# Shaping a nanobody against a Chlorobiales histidine phosphotransferase

A tyrosine at the end of a glycine-rich helical stretch distinguished the binding site on this histidine phosphotransferase from Chlorobiales. Hydrophobic side chains lay beside it, with charged residues around them. Replacements in a 118-residue nanobody were tried against this surface, each candidate being built on and compared with the best design so far, called the template. All structures and outcomes described here are computational predictions, and none was tested by experiment.

Target sequence: MRIAQDMKKITVHVDAELQDIVPLFLENRRADVAKLTHAVQNGMLTEVYSIAHNLAGTGAGYGFEEISLIGRAMCDALKMNYLDALPPLISRLQTYLDAVEVVYRPSE

Starting nanobody: QVQLQESGGGLVQAGGSLRLSCAASGTTSNIALKGWYRQAPGKEREFVATITRRGAAIYADSVKGRFTISRDNAKNTVYLQMNSLKPEDTAVYYCAVLSRRNVDPFYWGQGTQVTVSS

Predicted structure:
């Protein structure tokens, strides 16, 4: 029984009007975790910035404020040349995406 | 192809109000979400507000209670009413739209400058 894992679920309520869009948005974000992991491991900092900038700019607009916060933290880390912050931020993104459960509200 | 025209920016004293407008034209049938983002000098572009076609709205915490997003579907226009403006609201404000076919990236207009003097 994995009780600790179940208690980390994060419910995000989204208008049902967006139900045909949000799954693709989240799928793209899960692919971003793999791309970020690869880019950091290989010193591809321009690619890390490009992905982080997109996370920061788009997450909150769909209701996923945590994605935007993580993206902004990555951008800040890159600006400060604080690269040791990047792997924990990627892990935070993966954990969030694994924990998030979207609940759609009907809009009539 | 969607085209976005922002208007309503300007210079205002702290505590004042502005109303931004964004008219969308072109192929608008695929727009699911409209919103406002802003970019202050030296900072990343940040989310301000989004609204669905049916009127469901999301706001950044920093603007809740002061800003109101609304829409006029007949004019394909979204508005941002900004009250109780603060100097930290100074930024270029961008209209953004999300297409149902391409969720990544948002399409953005050229922006309108809002300057709040103390």
């Amino acid at each position: 029984m994995r009780i600790a894992q179940d208690m980390k679920k994060i419910t995000v309520h989204v208008d049902a009007e967006l139900q045909d869009i949000v799954p693709l948005f989240l799928e793209n974000r899960r692919a971003d975790v793999a791309k970020l992991t690869h880019a950091v491991q290989n010193g591809m900092l321009t690619e890390v910035y490009s992905i982080a900038h997109n996370l920061a700019g788009t997450g909150a607009g769909y209701g996923f404020e945590e994605i935007s916060l993580i993206g902004r933290a990555m951008c800040d880390a890159l600006k400060m040349n604080y690269l040791d912050a990047l792997p924990p931020l990627i892990s935070r993104l993966q954990t969030y995406l694994d924990a998030v459960e979207v609940v759609y509200r009907p809009s009539e | 192809q969607v085209q976005l025209q922002e208007s309503g920016g300007g210079l205002v004293q702290a505590g004042g109000s502005l109303r931004l407008s964004c008219a969308a034209s072109g192929t608008t049938s695929n727009i699911a979400l409209k919103g406002w983002y802003r970019q202050a000098p030296g900072k990343e572009r940040e989310f301000v507000a989004t609204i669905t076609r049916r009127g469901a709205a999301i706001y950044a915490d920093s603007v809740k209670g002061r800003f109101t997003i609304s829409r006029d579907n007949a004019k394909n226009t979204v508005y941002l009413q900004m009250n109780s403006l603060k100097p930290e609201d100074t930024a270029v404000y961008y209209c953004a739209v999300l297409s149902r076919r391409n969720v990544d990236p948002f399409y953005w207009g050229q922006g309108t400058q809002v300057t709040v003097s103390s």

Numbering runs sequentially along each chain, without an antibody scheme. In the starting model, the nanobody's CDR3 loop covered that tyrosine, Y62, and reached target D20, I21, L24, F25 and R29. CDR2 faced target D15, E17 and L18, while framework residues lay against target G57, A60 and G61.

## CDR1 and CDR2 around target L18

The first candidate combined K to M at position 34, T to V at position 52 and A to S at position 56, and it ranked higher. In CDR2, V52 exchanged threonine's hydrogen bond to target E17 for packing, still touching D15 and L18, while the new S56 hydroxyl bonded to target D15. Position 34 in CDR1 made no persistent contact either way. The contributions could not be separated, and all three replacements entered the template.

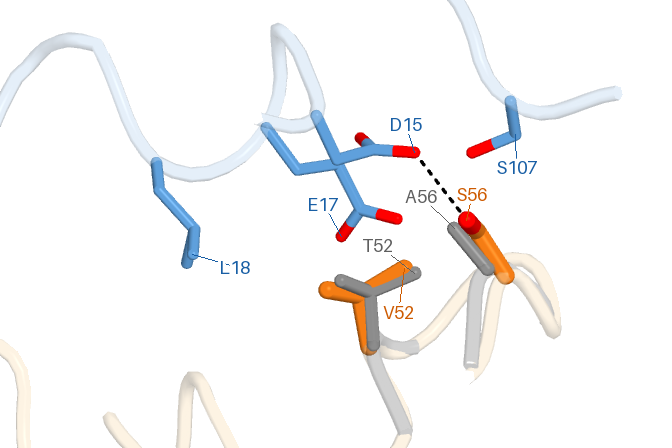
T to V at position 52 and A to S at position 56 near target D15, E17 and L18, with old side chains gray, new ones orange and target residues blue. Throughout, dashed lines are the polar contacts of just the one model drawn; the text goes by what most predictions agree on, which may be fewer bonds.

With L to I at position 33 and S to D at position 99, predicted affinity rose. In CDR1, I33 kept leucine's contact with target L18 and also reached Y62, suggesting that its branching suited the space between them. Position 99 in CDR3 had no stable target partner before or after. Neither replacement was tried alone, and both were carried forward.

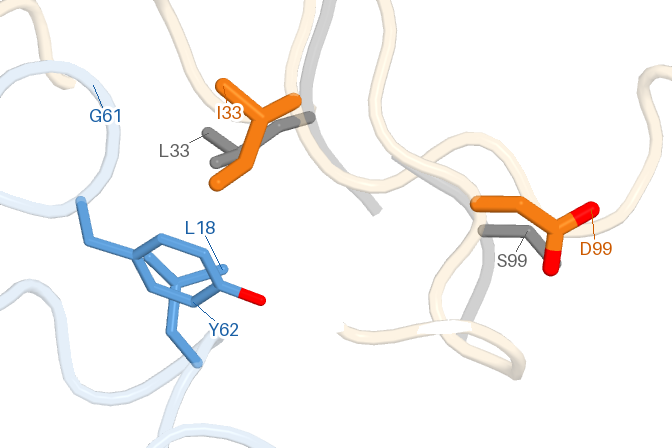
L to I at position 33 and S to D at position 99, with target L18 and Y62.

## CDR3 beside the glycine-rich helix

Replacement of P to I at position 105 improved the modelled interface and was retained. Both side chains only grazed target N54 and T58. Neighbouring binder D104, however, gained packing against target N28 and a backbone hydrogen bond to N54, although framework E44 lost contact with target C75. Removing proline's ring may have let CDR3 settle more favorably.

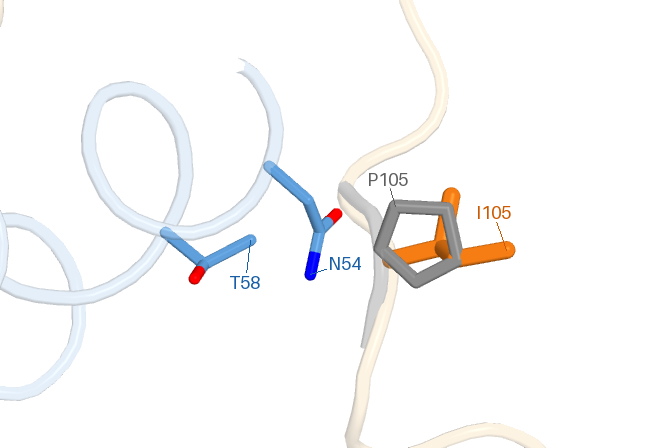
P to I at position 105, beside target N54 and T58.

A candidate carrying S to N at position 56, I to L at position 105 and F to I at position 106 ranked lower. Binder F106 had rested against target T58, G61 and Y62, whereas isoleucine touched G57 and T58. A flat ring plausibly covers this glycine-rich surface better. Binder N56 also lost packing against target D15 while keeping the hydrogen bond, and L105 made no lasting contact. The template was unchanged.

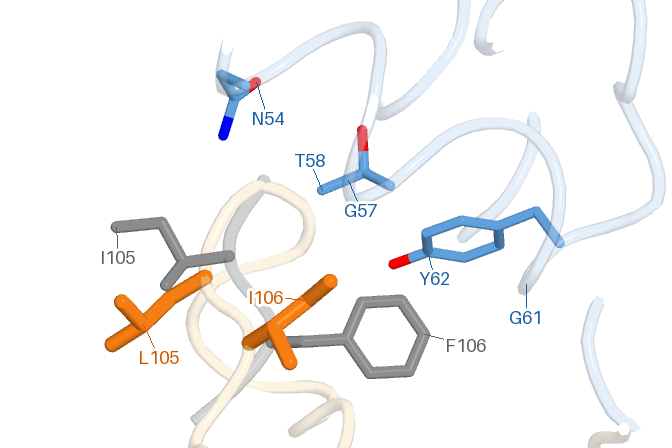
F to I at position 106 and I to L at position 105, near target G57, T58, G61 and Y62.

## The loops along the charged rim

After T to S at position 50 and R to H at position 53, predicted affinity was about level, and the template stayed. Binder S50 preserved the packing and hydrogen bond to the target G61 backbone. Position 53 bonded to target E17 through its own backbone, which histidine could do as readily as arginine.

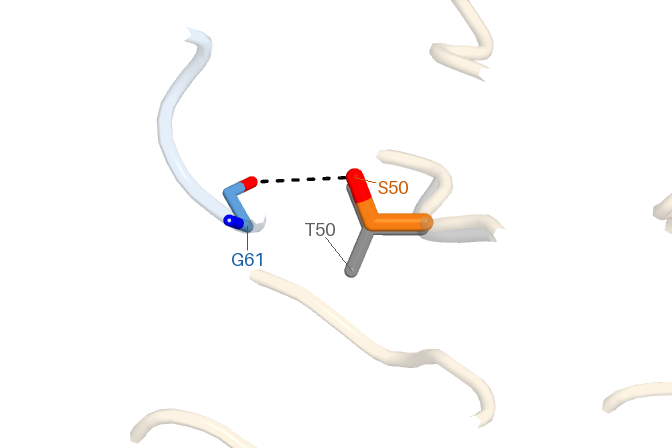
T to S at position 50, beside target G61.

Pairing V to F at position 52 with R to Y at position 100 made the modelled interaction much weaker. In CDR3, Y100 still touched target I21 but lacked arginine's salt bridge to D20 and hydrogen bond to the E17 backbone. The bulkier binder F52 no longer packed against target E17. Either change could have contributed, and neither was kept.

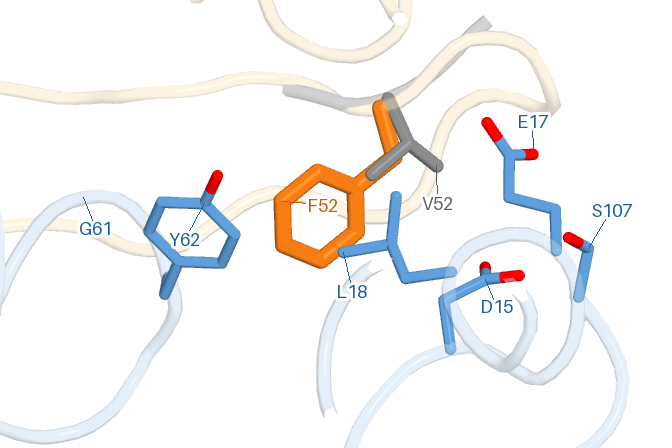
V to F at position 52, near target D15, E17 and L18.

When R to Y at position 100 accompanied F to Y at position 106, predicted affinity fell sharply. Binder Y100 now retained the bond to the target E17 backbone, yet the D20 salt bridge was again absent, suggesting that charge mattered. Binder Y106 also lost target G61 and Y62, perhaps for lack of room for its hydroxyl, and binder D104 lost its backbone bond to target N54.

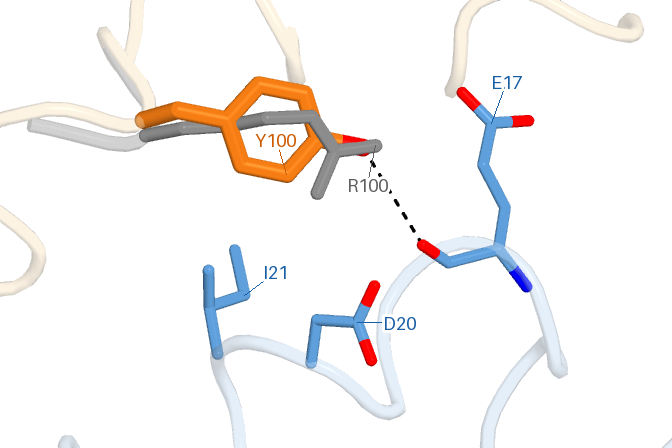
R to Y at position 100, with target E17, D20 and I21.

The next candidate brought together R to K at position 53, I to Y at position 58 and D to E at position 104. It ranked far lower, which the contacts did not readily explain. Binder K53 kept its backbone bond, Y58 gained contacts with target D15, Y62 and G63, and E104 preserved the salt bridge to target R29. Binder V103 did lose target F25, possibly because the longer glutamate shifted CDR3.

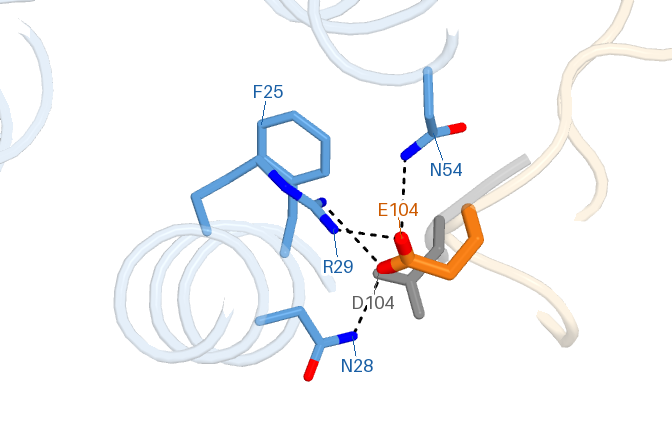
D to E at position 104, among target F25, N28, R29 and N54.

With V to T at position 52, R to K at position 54 and I to T at position 58, the modelled interface deteriorated. Binder T52 gained a hydrogen bond to target D15 but gave up packing against E17. Binder K54 kept its backbone bond, and position 58 remained peripheral. Together with the first candidate, this suggested a preference for nonpolar valine over similarly shaped threonine, though neither comparison isolated it.

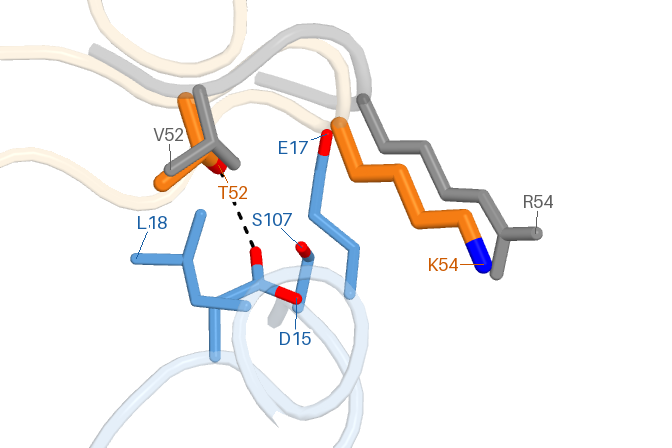
V to T at position 52 and R to K at position 54, near target D15, E17 and S107.

Combining R to N at position 54, S to H at position 56 and R to H at position 100 greatly lowered predicted affinity. In CDR2, the asparagine formed a hydrogen bond to target D15, and H56 bonded to target R105 instead of D15. The short, largely neutral H100 lost target D20 and E17, while binder D104 lost its bond to target N54. The new CDR2 bonds apparently could not compensate.

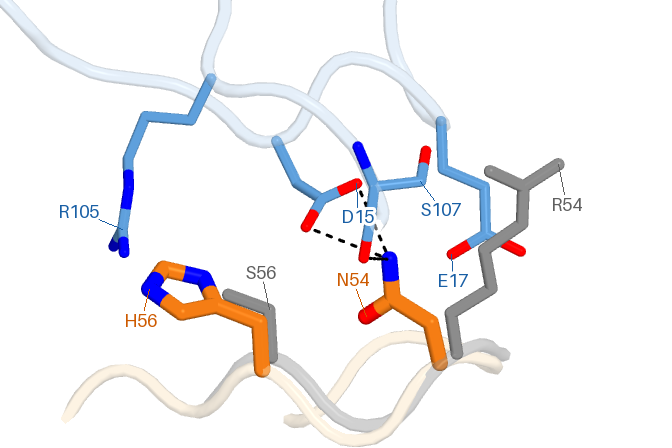
R to N at position 54 and S to H at position 56, with target D15, E17 and R105.

## Side chains against target L18 and Y62

On its own, V to G at position 52 weakened the modelled interaction. Valine had nestled against target D15, E17 and L18, whereas glycine scarcely brushed E17. This isolated a contribution from valine, probably through filling space, restraining CDR2 or both.

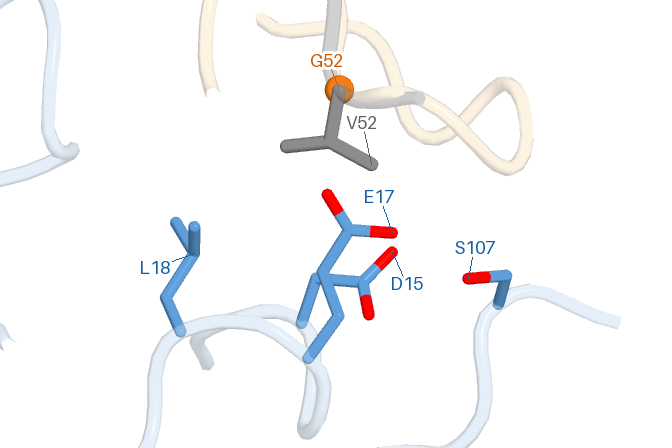
V to G at position 52, beside target D15, E17 and L18.

Another single replacement, L to Y at position 98, ranked far below the template. This CDR3 tyrosine kept contact with target Y62, reached G61 and hydrogen bonded to the G57 backbone. Around it, however, framework Y37 lost packing against target G57, binder F106 shifted from target G61 to G57, and binder D104 lost its bond to target N54. The larger ring seemed to crowd an already occupied space.

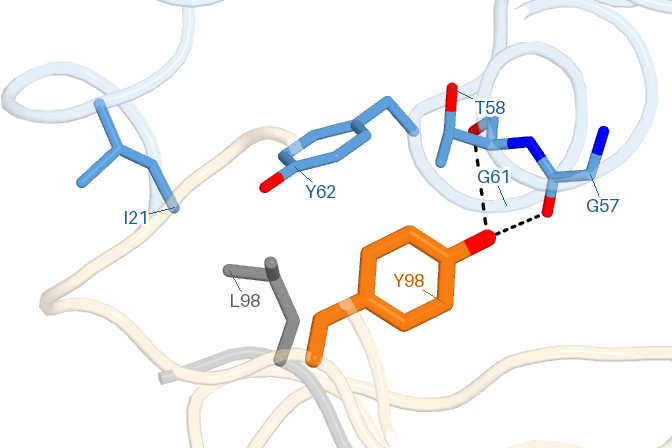
L to Y at position 98, near target G57, G61 and Y62.

## CDR3 against target F25 and R29

Following R to N at position 53 and D to R at position 104, predicted affinity fell. Aspartate had formed a salt bridge with target R29. Arginine found target D32 instead, but sat near the like charges of R29 and K35, where repulsion was plausible. Binder V103 also lost target F25, and added contacts between binder N53 and target E17 did not rescue the candidate.

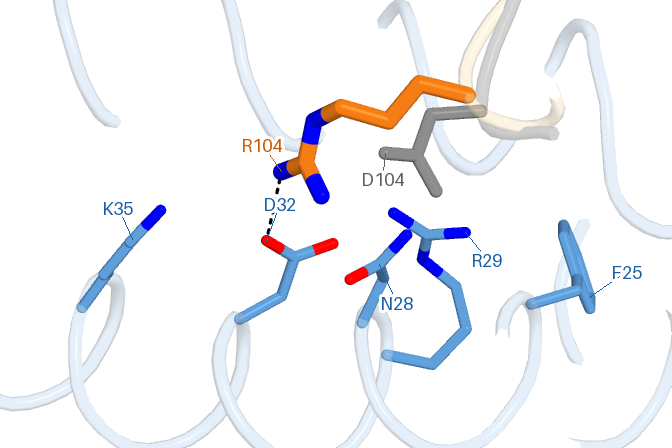
D to R at position 104, among target R29, D32 and K35.

A candidate with A to P at position 32, R to T at position 54 and V to G at position 103 had a far weaker modelled interaction. Binder V103 had covered target I21, L24 and F25, with its backbone bonded to Y62, and glycine preserved none of this. Binder P32 touched target I21, while T54 traded its backbone bond to target E17 for bonds to D15 and S107. Uncovering the hydrophobic patch was a likely cost, although several other contacts also shifted.

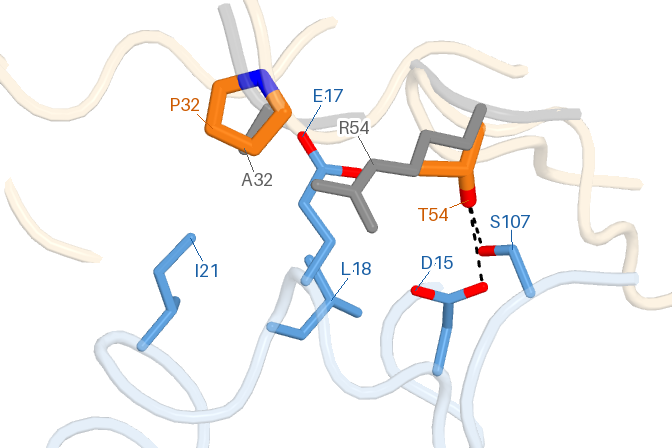
R to T at position 54 and A to P at position 32, with target D15, E17, I21 and S107.

Together, A to M at position 32 and D to Q at position 104 ranked lower. Neutral Q104 hydrogen bonded to target N28 and R29 but could not form the salt bridge. In CDR1, M32 reached target L18 and I21, perhaps displacing binder R100, which lost target E17 and I21. A new salt bridge joined framework E46 to target R72, but binder V103 again left target F25.

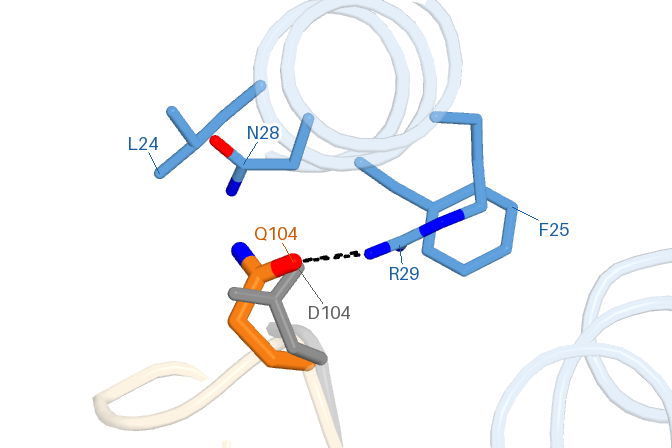
D to Q at position 104, near target F25, N28 and R29.

## The acidic edge from target D15 to D20

The modelled interface for V to Q at position 52 and S to Y at position 56 deteriorated. Binder Q52 bonded to the target D15 backbone but packed only against L18, and Y56 left target D15 for H13 and R105. Binder R54 lost its backbone bond to target E17, suggesting that the larger side chains had nudged CDR2 out of place.

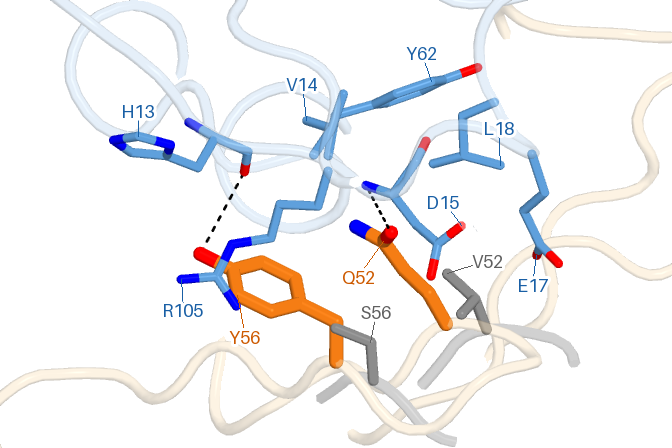
V to Q at position 52 and S to Y at position 56, with target H13, D15, E17 and R105.

With R to Y at position 54, S to K at position 56 and R to K at position 100, predicted affinity fell. Binder K100 retained target D20 and I21 but lost the E17 backbone. Binder Y54 kept its backbone bond, while K56 held target D15 only through its main chain. The decline was smaller than with tyrosine or histidine at position 100, consistent with a benefit from positive charge, though the accompanying replacements differed.

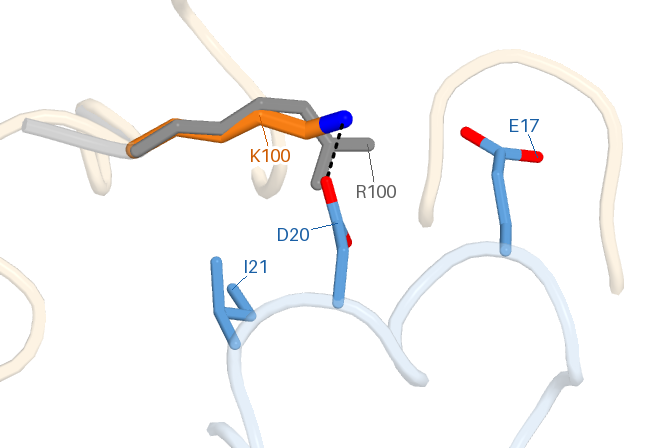
R to K at position 100, beside target E17, D20 and I21.

## The hydrophobic patch beside target Y62

A candidate joining I to Y at position 33 with V to R at position 103 ranked far lower. Binder R103 retained target I21, L24 and the bond to Y62, but lost F25 and brought charge onto a nonpolar surface. Binder Y33 reached target G61, while binder F106 shifted from there to G57. Both mismatched polarity and crowding were plausible causes.

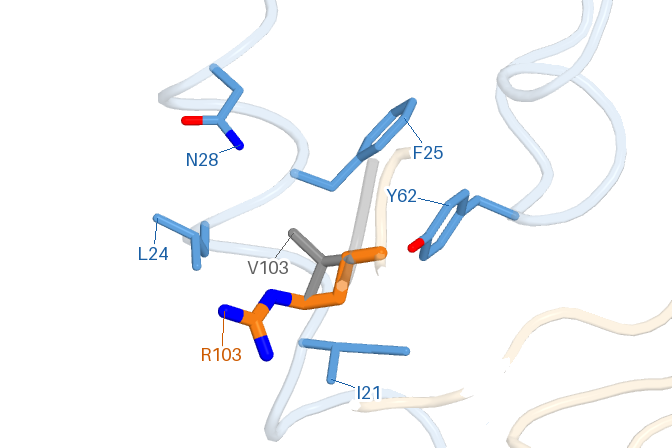
V to R at position 103, among target I21, L24, F25 and Y62.

## The interface as a whole

The best design was the template established by the third candidate, which ranked far higher than the starting nanobody. It carried L to I at position 33, K to M at position 34, T to V at position 52, A to S at position 56, S to D at position 99 and P to I at position 105.

Final nanobody: QVQLQESGGGLVQAGGSLRLSCAASGTTSNIAIMGWYRQAPGKEREFVATIVRRGSAIYADSVKGRFTISRDNAKNTVYLQMNSLKPEDTAVYYCAVLDRRNVDIFYWGQGTQVTVSS

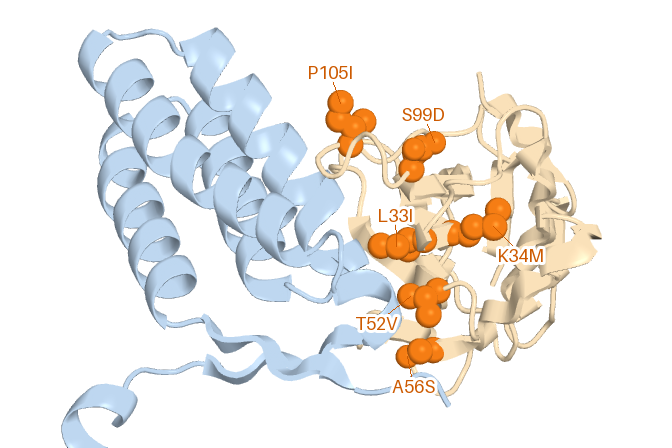
The final complex, with the target pale blue, the binder pale orange and side chains that differ from the start shown as orange spheres.

The predictions favored a closely fitted hydrophobic core: binder I33, L98 and F106 around target Y62, and binder V103 against target I21, L24 and F25. Alongside it, binder Y37, F47 and T50 covered the glycine-rich helix, with serine apparently tolerated at position 50. Isoleucine was preferred to proline at position 105, probably for the loop shape it allowed.

At the rim, the models favored compact V52 and a small hydrogen-bonding S56 in CDR2, with the backbone at positions 53 and 54 engaging target E17. They also favored complementary charges, binder R100 opposite target D20 and binder D104 opposite target R29. Every candidate that altered position 104 also lost the neighbouring valine's contact with target F25.

The clearest things to avoid, each tried alone, were glycine at position 52 and tyrosine at position 98. Combined replacements also argued against removing the charge at position 100, enlarging positions 52 and 56, or exchanging binder V103, D104 or F106. In these predictions, extra hydrogen bonds seldom made up for disturbed packing or a lost charge pair.